The target was holo-[acyl-carrier-protein] synthase from Corynebacterium.

Target sequence: MHVGTDIVQISAFASQLDVSGSTFTRVFTERERRECAAKPSPVASLAARWAAKEAYIKAWAQSRYGSPPAHSDVDFSDIEVVADAFGRVTIALRGSLVDAAPEATSLSLSHDGDYAIAVCVVG

Starting nanobody, numbered sequentially along its chain: QVQLVESGGGLVQAGGSLRLSCAASGFLVGMGTMYWYRQAPGKEREWVAAIYRSSSTTEYADSVKGRFTISRDNAKNTVYLQMNSLKPEDTAVYYCYVRFGGSYWGQGTQVTVSA

Here is the predicted structure of the unmutated complex.
Amino acid sequence: MHVGTDIVQISAFASQLDVSGSTFTRVFTERERRECAAKPSPVASLAARWAAKEAYIKAWAQSRYGSPPAHSDVDFSDIEVVADAFGRVTIALRGSLVDAAPEATSLSLSHDGDYAIAVCVVG
Amino acid sequence: QVQLVESGGGLVQAGGSLRLSCAASGFLVGMGTMYWYRQAPGKEREWVAAIYRSSSTTEYADSVKGRFTISRDNAKNTVYLQMNSLKPEDTAVYYCYVRFGGSYWGQGTQVTVSA
Repeated sequence: MHVGTDIVQISAFASQLDVSGSTFTRVFTERERRECAAKPSPVASLAARWAAKEAYIKAWAQSRYGSPPAHSDVDFSDIEVVADAFGRVTIALRGSLVDAAPEATSLSLSHDGDYAIAVCVVG
Repeated sequence: QVQLVESGGGLVQAGGSLRLSCAASGFLVGMGTMYWYRQAPGKEREWVAAIYRSSSTTEYADSVKGRFTISRDNAKNTVYLQMNSLKPEDTAVYYCYVRFGGSYWGQGTQVTVSA
């Protein structure tokens, strides 16, 4: 069992979304964008999902202690944050990650003020 | 238009030090994990170091632990690799890399360590 955490400054995240020519939105799936657009704070909700993907990467990297990281070639849209009808979140791996990367067993997100946080457990 | 530009490479004697810089545009370096890779002549590109977002958590290949330090300056939008106690086997082209909606590599900077 390995834990990863990440914190995102929401205003810095929002600035990155506004960068002309940026490919940053490609890290999110249509489902992630749609689900966040429906939330009271859409940008904060997207920032929390970005934090979730990084938290997952950190947890995965920790599970490989002493080995080269496998995650540098990962498409971040393949680490998809999905919500149930009650807003509870988990990670659904997509594409080549389904067979190559560990399943996340828990995910928790929160935001307050200008910060979003994610905690992810693998294994 | 993510662009990464490495600099700071050069010729140095064994035991010496160099500091590499990776200046980013189109990407805020605090928003994702940044990597250094290197490629020696006739060899495959290999991972050297990573710095994870916001927590400043870092990782290193065993061959460079204790000698190399990756760091980030968000105000300058730049990632650094401080290389100390350099050895001839550190001779390579060093590349900055980020996965950020796509895969983006810098052009590379040559580091040559003479005996």

Nothing was measured experimentally; all structures and effects on binding are computed predictions.

## Variant 1: F27W

The binder's Phe27, in CDR1, only grazed target Gln16. Its mutation to tryptophan was predicted to be beneficial. Trp27 packed against target Gln16 and Phe24, suggesting that the larger ring reached a surface that phenylalanine could not. This variant became the parent sequence.

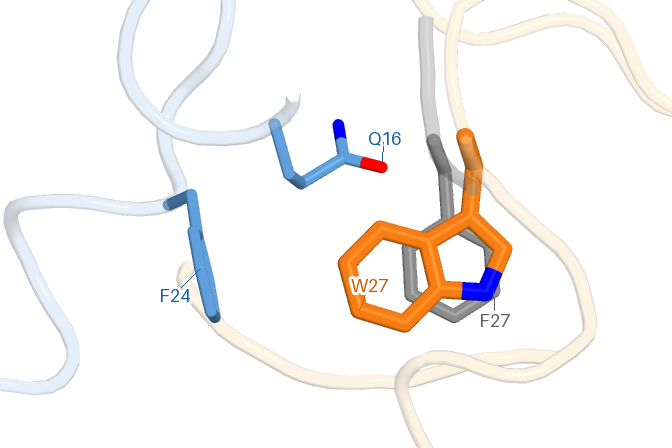
F27W beside target Gln16 and Phe24, with the old side chain gray, the new one orange and target residues blue. These views use one predicted model apiece and draw its polar contacts as dashes; the text goes by what most predictions agree on, which may be fewer bonds.

## Variant 2: R53K, F100L, G102S

In CDR2, Arg53 formed a salt bridge with target Asp6. In CDR3, Phe100 lay against target Thr23 and Phe24, and the Gly102 backbone hydrogen-bonded to that threonine. Predicted binding improved, and all three mutations were carried forward.

Lys53 kept the salt bridge, Leu100 still met target Phe24, and Ser102 added packing against target Thr23, which also gained a backbone hydrogen bond with binder Gly101. A closer CDR3 fit may have helped, although no mutation could be credited individually.

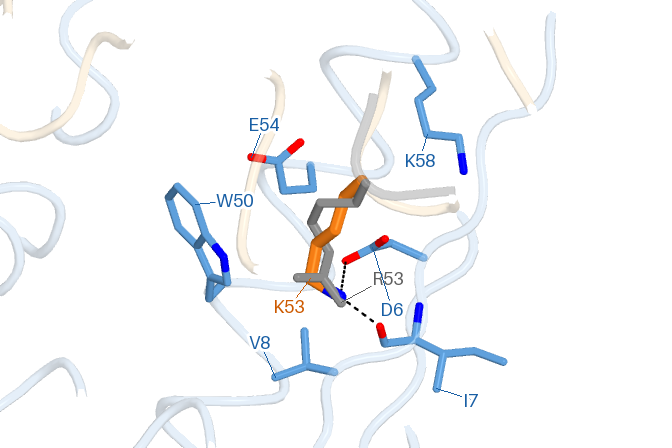
R53K among target Asp6, Ile7, Val8 and Glu54.

## Variant 3: G26N, Y52E, S102Q

Gly26 brushed target Gln16 and Val19, Tyr52 rested on target Ile57, Lys58, Ala61 and His71, and Ser102 engaged target Thr23. The variant was predicted to bind far worse and yielded no reliable pose. Placing a carboxylate on a partly nonpolar patch was one possible cause.

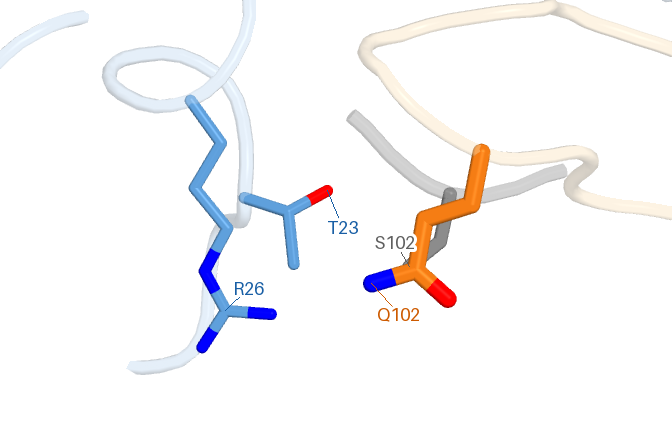
S102Q, overlaid on the parent's pose, near target Thr23 and Arg26.

## Variant 4: K53V

Lys53 paired with target Asp6 and hydrogen-bonded to the backbone of target Ile7. Valine reduced predicted binding. It still touched target Asp6 and Glu54 but made neither polar interaction, suggesting that this acidic site preferred a long, positively charged side chain.

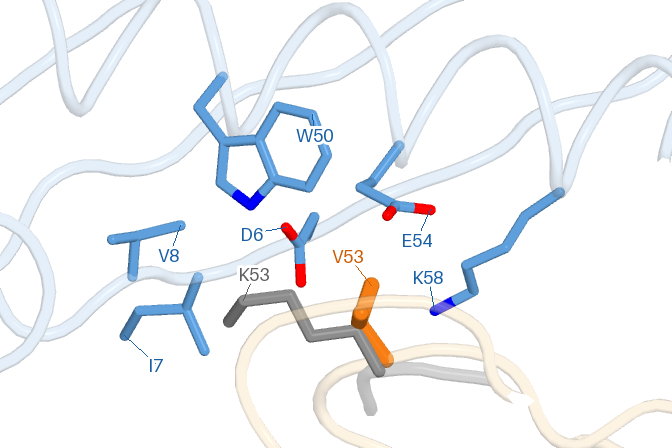
K53V with target Asp6, Ile7, Glu54 and Lys58.

## Variant 5: L28N, G32R, E59L

Leu28 contacted target Gln16 through packing and a backbone hydrogen bond. Gly32 lightly touched target Trp50 and Glu54, as Glu59 did target Ala61 and Pro69. Together, the mutations were predicted to be strongly deleterious. No dependable complex emerged; crowding by Arg32 was plausible but could not be separated from the other changes.

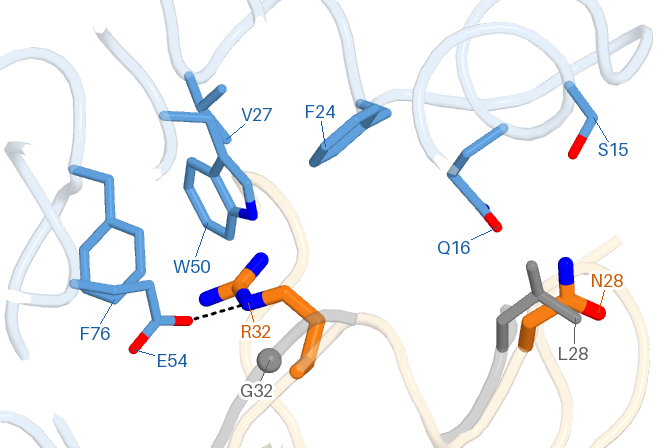
G32R and L28N near target Gln16, Trp50 and Glu54.

## Variant 6: L28V, Y35R, Y97F

Leu28 leaned on target Gln16, Tyr35 hydrogen-bonded to target His71, and Tyr97 to target Ser72 and Asp73. Predicted binding was greatly reduced, and the binder could not be placed with confidence. The loss of both tyrosine hydroxyls may have contributed, as may the branching of valine close to the backbone.

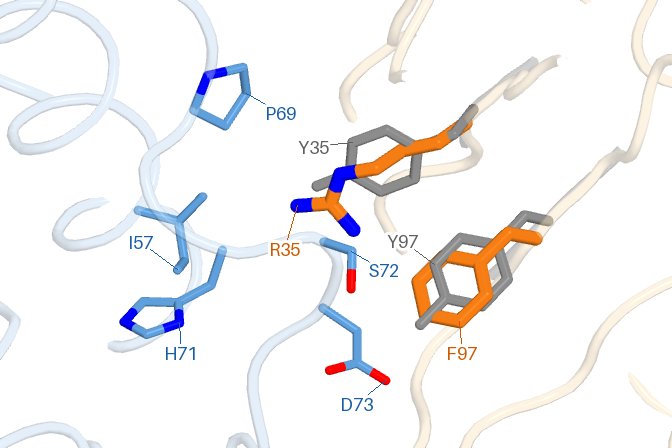
Y35R and Y97F near target His71, Ser72 and Asp73.

## Variant 7: W27Q

Trp27 covered target Gln16 and Phe24. With glutamine in its place, the nanobody was predicted to bind much worse and had no well-defined pose. A smaller, polar side chain presumably could not replace the broad packing face of the indole.

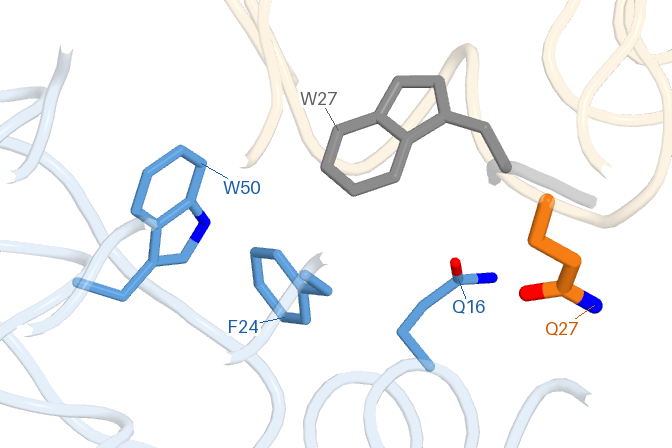
W27Q with target Gln16, Phe24 and Trp50.

## Variant 8: Y97R, G101V, Y104D

Tyr97 hydrogen-bonded to target Ser72 and Asp73, while Tyr104 and the Gly101 backbone bonded to target Thr23. This CDR3 combination was predicted to be deleterious. Arg97 formed a salt bridge with target Asp73 and Val101 met target Arg26, Val27 and Asp75, but Asp104 made no lasting contact. The new interactions apparently did not repay the lost hydrogen bonds.

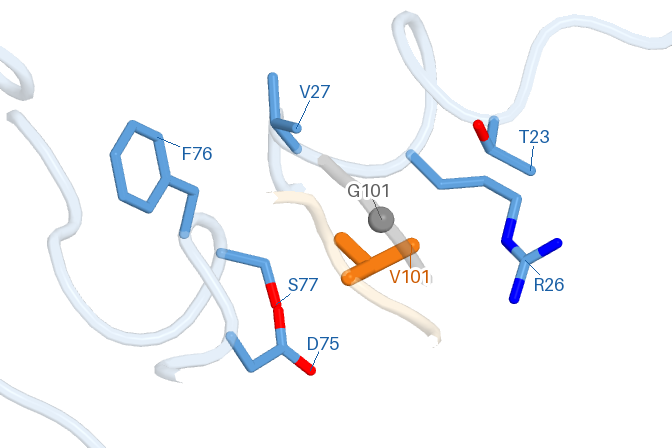
G101V among target Thr23, Arg26, Val27 and Asp75.

## Variant 9: G26M

Gly26 made only glancing contact with target Gln16 and Val19. Methionine sharply reduced predicted binding and left no trustworthy pose. Glycine may have mattered for the shape of CDR1, since it permits backbone angles that other residues disfavor.

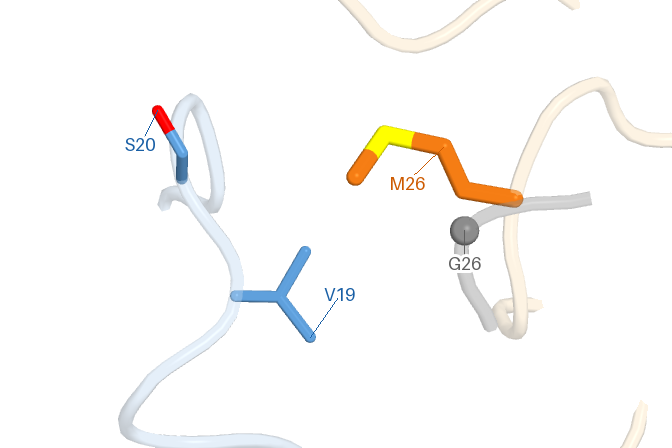
G26M near target Val19 and Ser20.

## Variant 10: Y35W, R99Y, Y104W

Tyr35 contacted target His71 and Ser72, Arg99 formed a salt bridge with target Asp73, and Tyr104 bonded to target Thr23. The variant was predicted to bind far worse. Trp35 merely skimmed target Phe76, Tyr99 traded the salt bridge for a hydrogen bond to target Asp75, and Trp104 bonded to the side chain of target Thr23 but not its backbone. The bulky rings probably fitted these polar loops poorly, though their individual effects were unresolved.

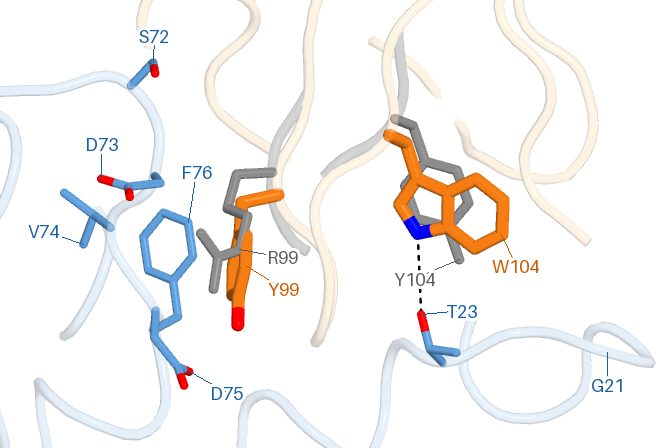
R99Y and Y104W with target Thr23, Asp73 and Asp75.

## Variant 11: K53H

Histidine replaced the lysine that paired with target Asp6. Predicted binding was reduced. His53 hydrogen-bonded to that aspartate and added packing against target Val8, but the salt bridge was gone. Because histidine is mostly uncharged at neutral pH, the result again suggested a preference for positive charge.

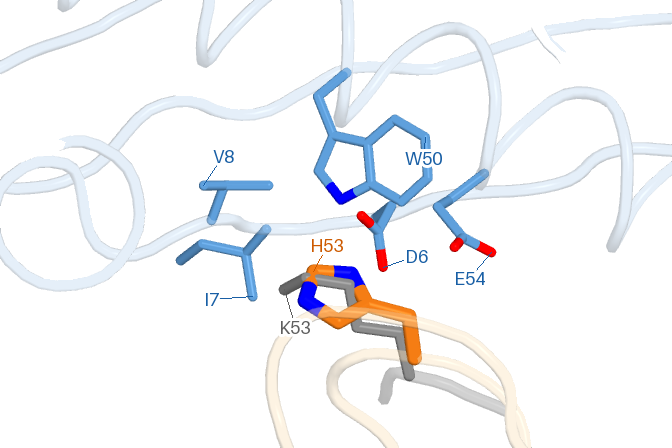
K53H beside target Asp6, Val8 and Glu54.

## Variant 12: M31I

Met31 in CDR1 sat against target Ala12 and Phe13, with its backbone bonded to target Trp50. The mutation was predicted to be highly deleterious. Ile31 kept these contacts and added target Gln16, while CDR3 lost some hydrogen bonding to target Thr23. These modest shifts did not explain so large an effect.

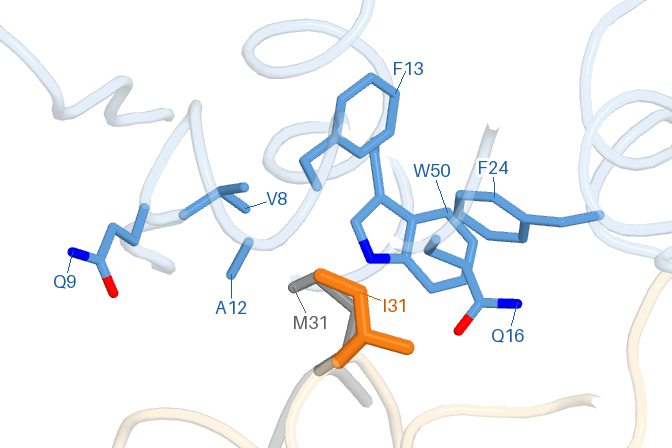
M31I among target Ala12, Phe13, Gln16 and Trp50.

## Variant 13: G26V

Valine replaced the glycine bordering target Gln16 and Val19. Predicted binding was severely reduced, with no credible pose. That both a flexible and a branched side chain fared badly supported a need for the small size or backbone freedom of glycine.

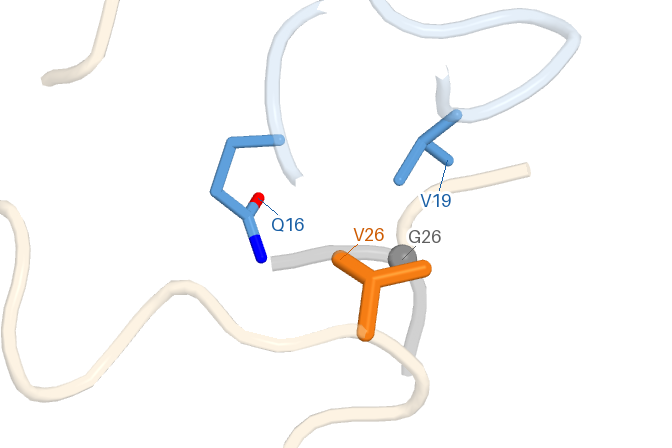
G26V near target Gln16 and Val19.

## Variant 14: G32H

Gly32 lay just within reach of target Trp50 and Glu54. The histidine variant was predicted to bind much worse, and its placement was uncertain. There was probably too little room for a large side chain, consistent with the earlier combination containing G32R.

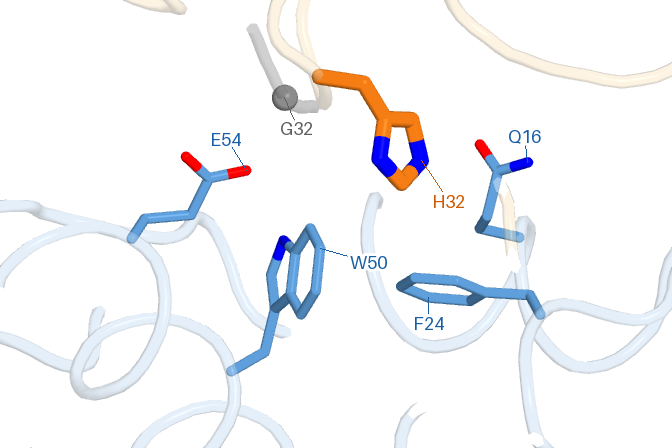
G32H beside target Trp50 and Glu54.

## Variant 15: L28E

Leu28 packed against target Gln16 and bonded to it through the binder's backbone. Glutamate was predicted to be neutral, and the parent sequence was retained. Glu28 preserved both interactions, suggesting that neither required a fully hydrophobic side chain.

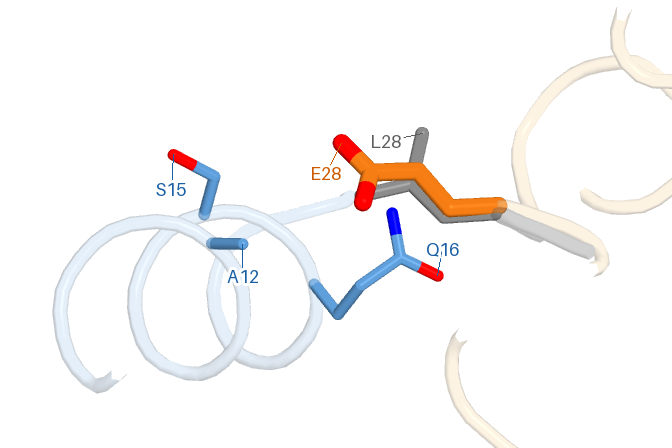
L28E with target Ala12, Ser15 and Gln16.

## Variant 16: R99N

Arg99 formed a salt bridge with target Asp73 and lay along target Val74 and Asp75. Asparagine improved predicted binding and entered the parent sequence.

Asn99 hydrogen-bonded to target Asp73 and the backbone of target Val74. Binder Tyr35 lost its packing against target His71 and Ser72, but joined binder Trp47 and Tyr52 in contacting target Ala70. The compact amide may have let this target loop settle differently, outweighing the lost salt bridge.

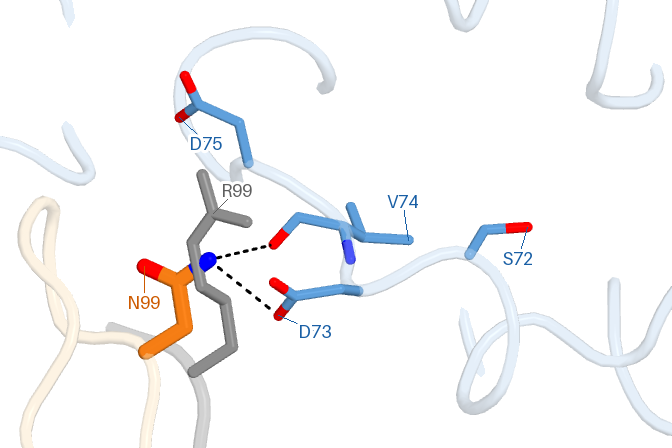
R99N beside target Ser72, Asp73, Val74 and Asp75.

## Variant 17: L28I, K53R, S102G

In the new parent sequence, Leu28 touched target Ala12 and Gln16, Lys53 paired with target Asp6, and Ser102 engaged target Thr23 and Arg26. The combination was predicted to be strongly deleterious. Ile28 and Arg53 kept their predecessors' contacts, whereas Gly102 scarcely reached target Thr23. Losing the serine's interactions could have mattered, but contacts alone could not assign the cause.

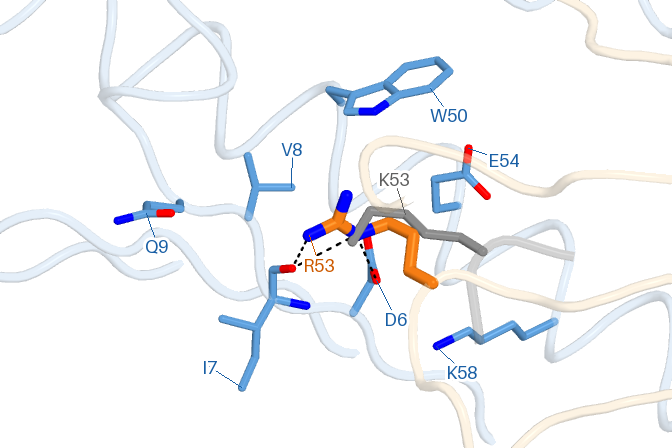
K53R among target Asp6, Ile7, Val8 and Glu54.

## Variant 18: G26L, Y52L, G101P

Tyr52 packed against target Ile57, Ala61, Pro69 and Ala70. Gly26 grazed target Gln16 and Val19, and Gly101 skirted target Thr23, Arg26 and Val27. Predicted binding was greatly reduced, without a reliable pose. Earlier variants suggested that losing Gly26 could suffice, leaving the other mutations' effects unknown.

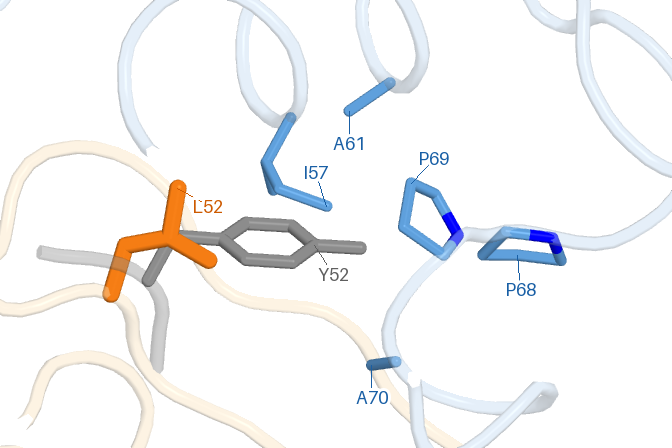
Y52L, overlaid on the parent's pose, near target Ile57, Ala61, Pro69 and Ala70.

## Variant 19: L28I

Leu28, which rested on target Ala12 and Gln16, was mutated alone. The variant was predicted to bind far worse. Ile28 gained a backbone hydrogen bond to target Gln16 but no longer packed against it, and neither did binder Met31. Since glutamate had been tolerated in the previous parent sequence, branching at the β-carbon was a plausible cause. L28I could thus have accounted for the outcome of variant 17 as well.

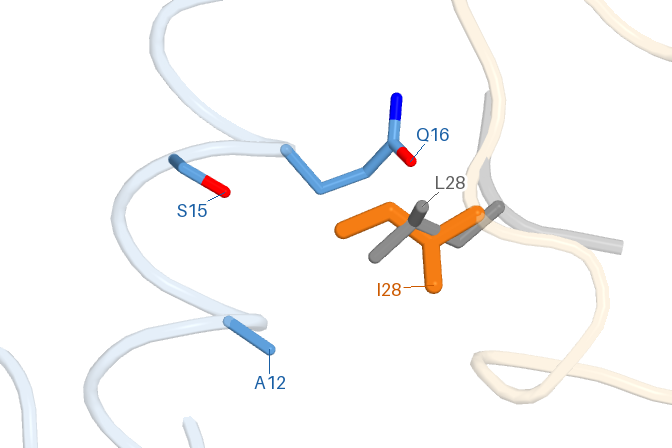
L28I with target Ala12, Ser15 and Gln16.

## The resulting design

Variant 16 was the best overall. Carrying F27W, R53K, R99N, F100L and G102S, it had a confidently modelled interface and was predicted to bind far better than the starting nanobody.

Final sequence: QVQLVESGGGLVQAGGSLRLSCAASGWLVGMGTMYWYRQAPGKEREWVAAIYKSSSTTEYADSVKGRFTISRDNAKNTVYLQMNSLKPEDTAVYYCYVNLGSSYWGQGTQVTVSA

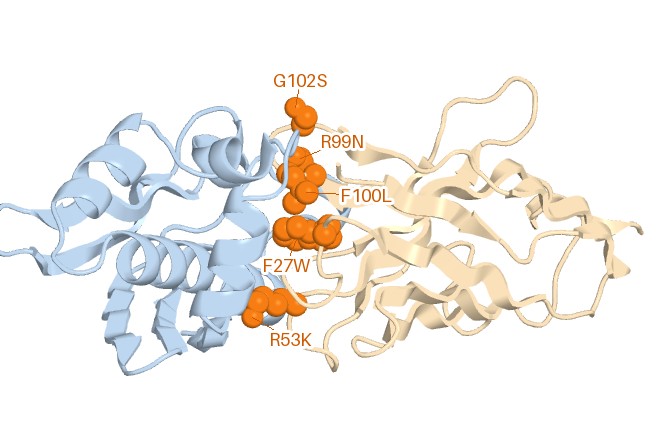
The final complex, with the target pale blue, the binder pale orange and side chains that differ from the start as orange spheres.

The predictions favored a binder with a large aromatic residue at position 27 against target Gln16 and Phe24, a positive charge at 53 beside target Asp6, and a short amide at 99 for target Asp73 and Val74. The favored design also placed Tyr52 on the nonpolar patch around target Ile57, Tyr97 at target Asp73, Leu100 against target Phe24, and the hydrogen-bonding Ser102 and Tyr104 around target Thr23, although these positions were varied only in combination.

In the binder's CDR1, the predictions favored keeping Gly26, Met31 and Gly32, with leucine or possibly glutamate at 28. They argued against adding bulk at either glycine, placing β-branched isoleucine at 28 or 31, or giving up the aromatic ring at 27 or the CDR2 charge at 53.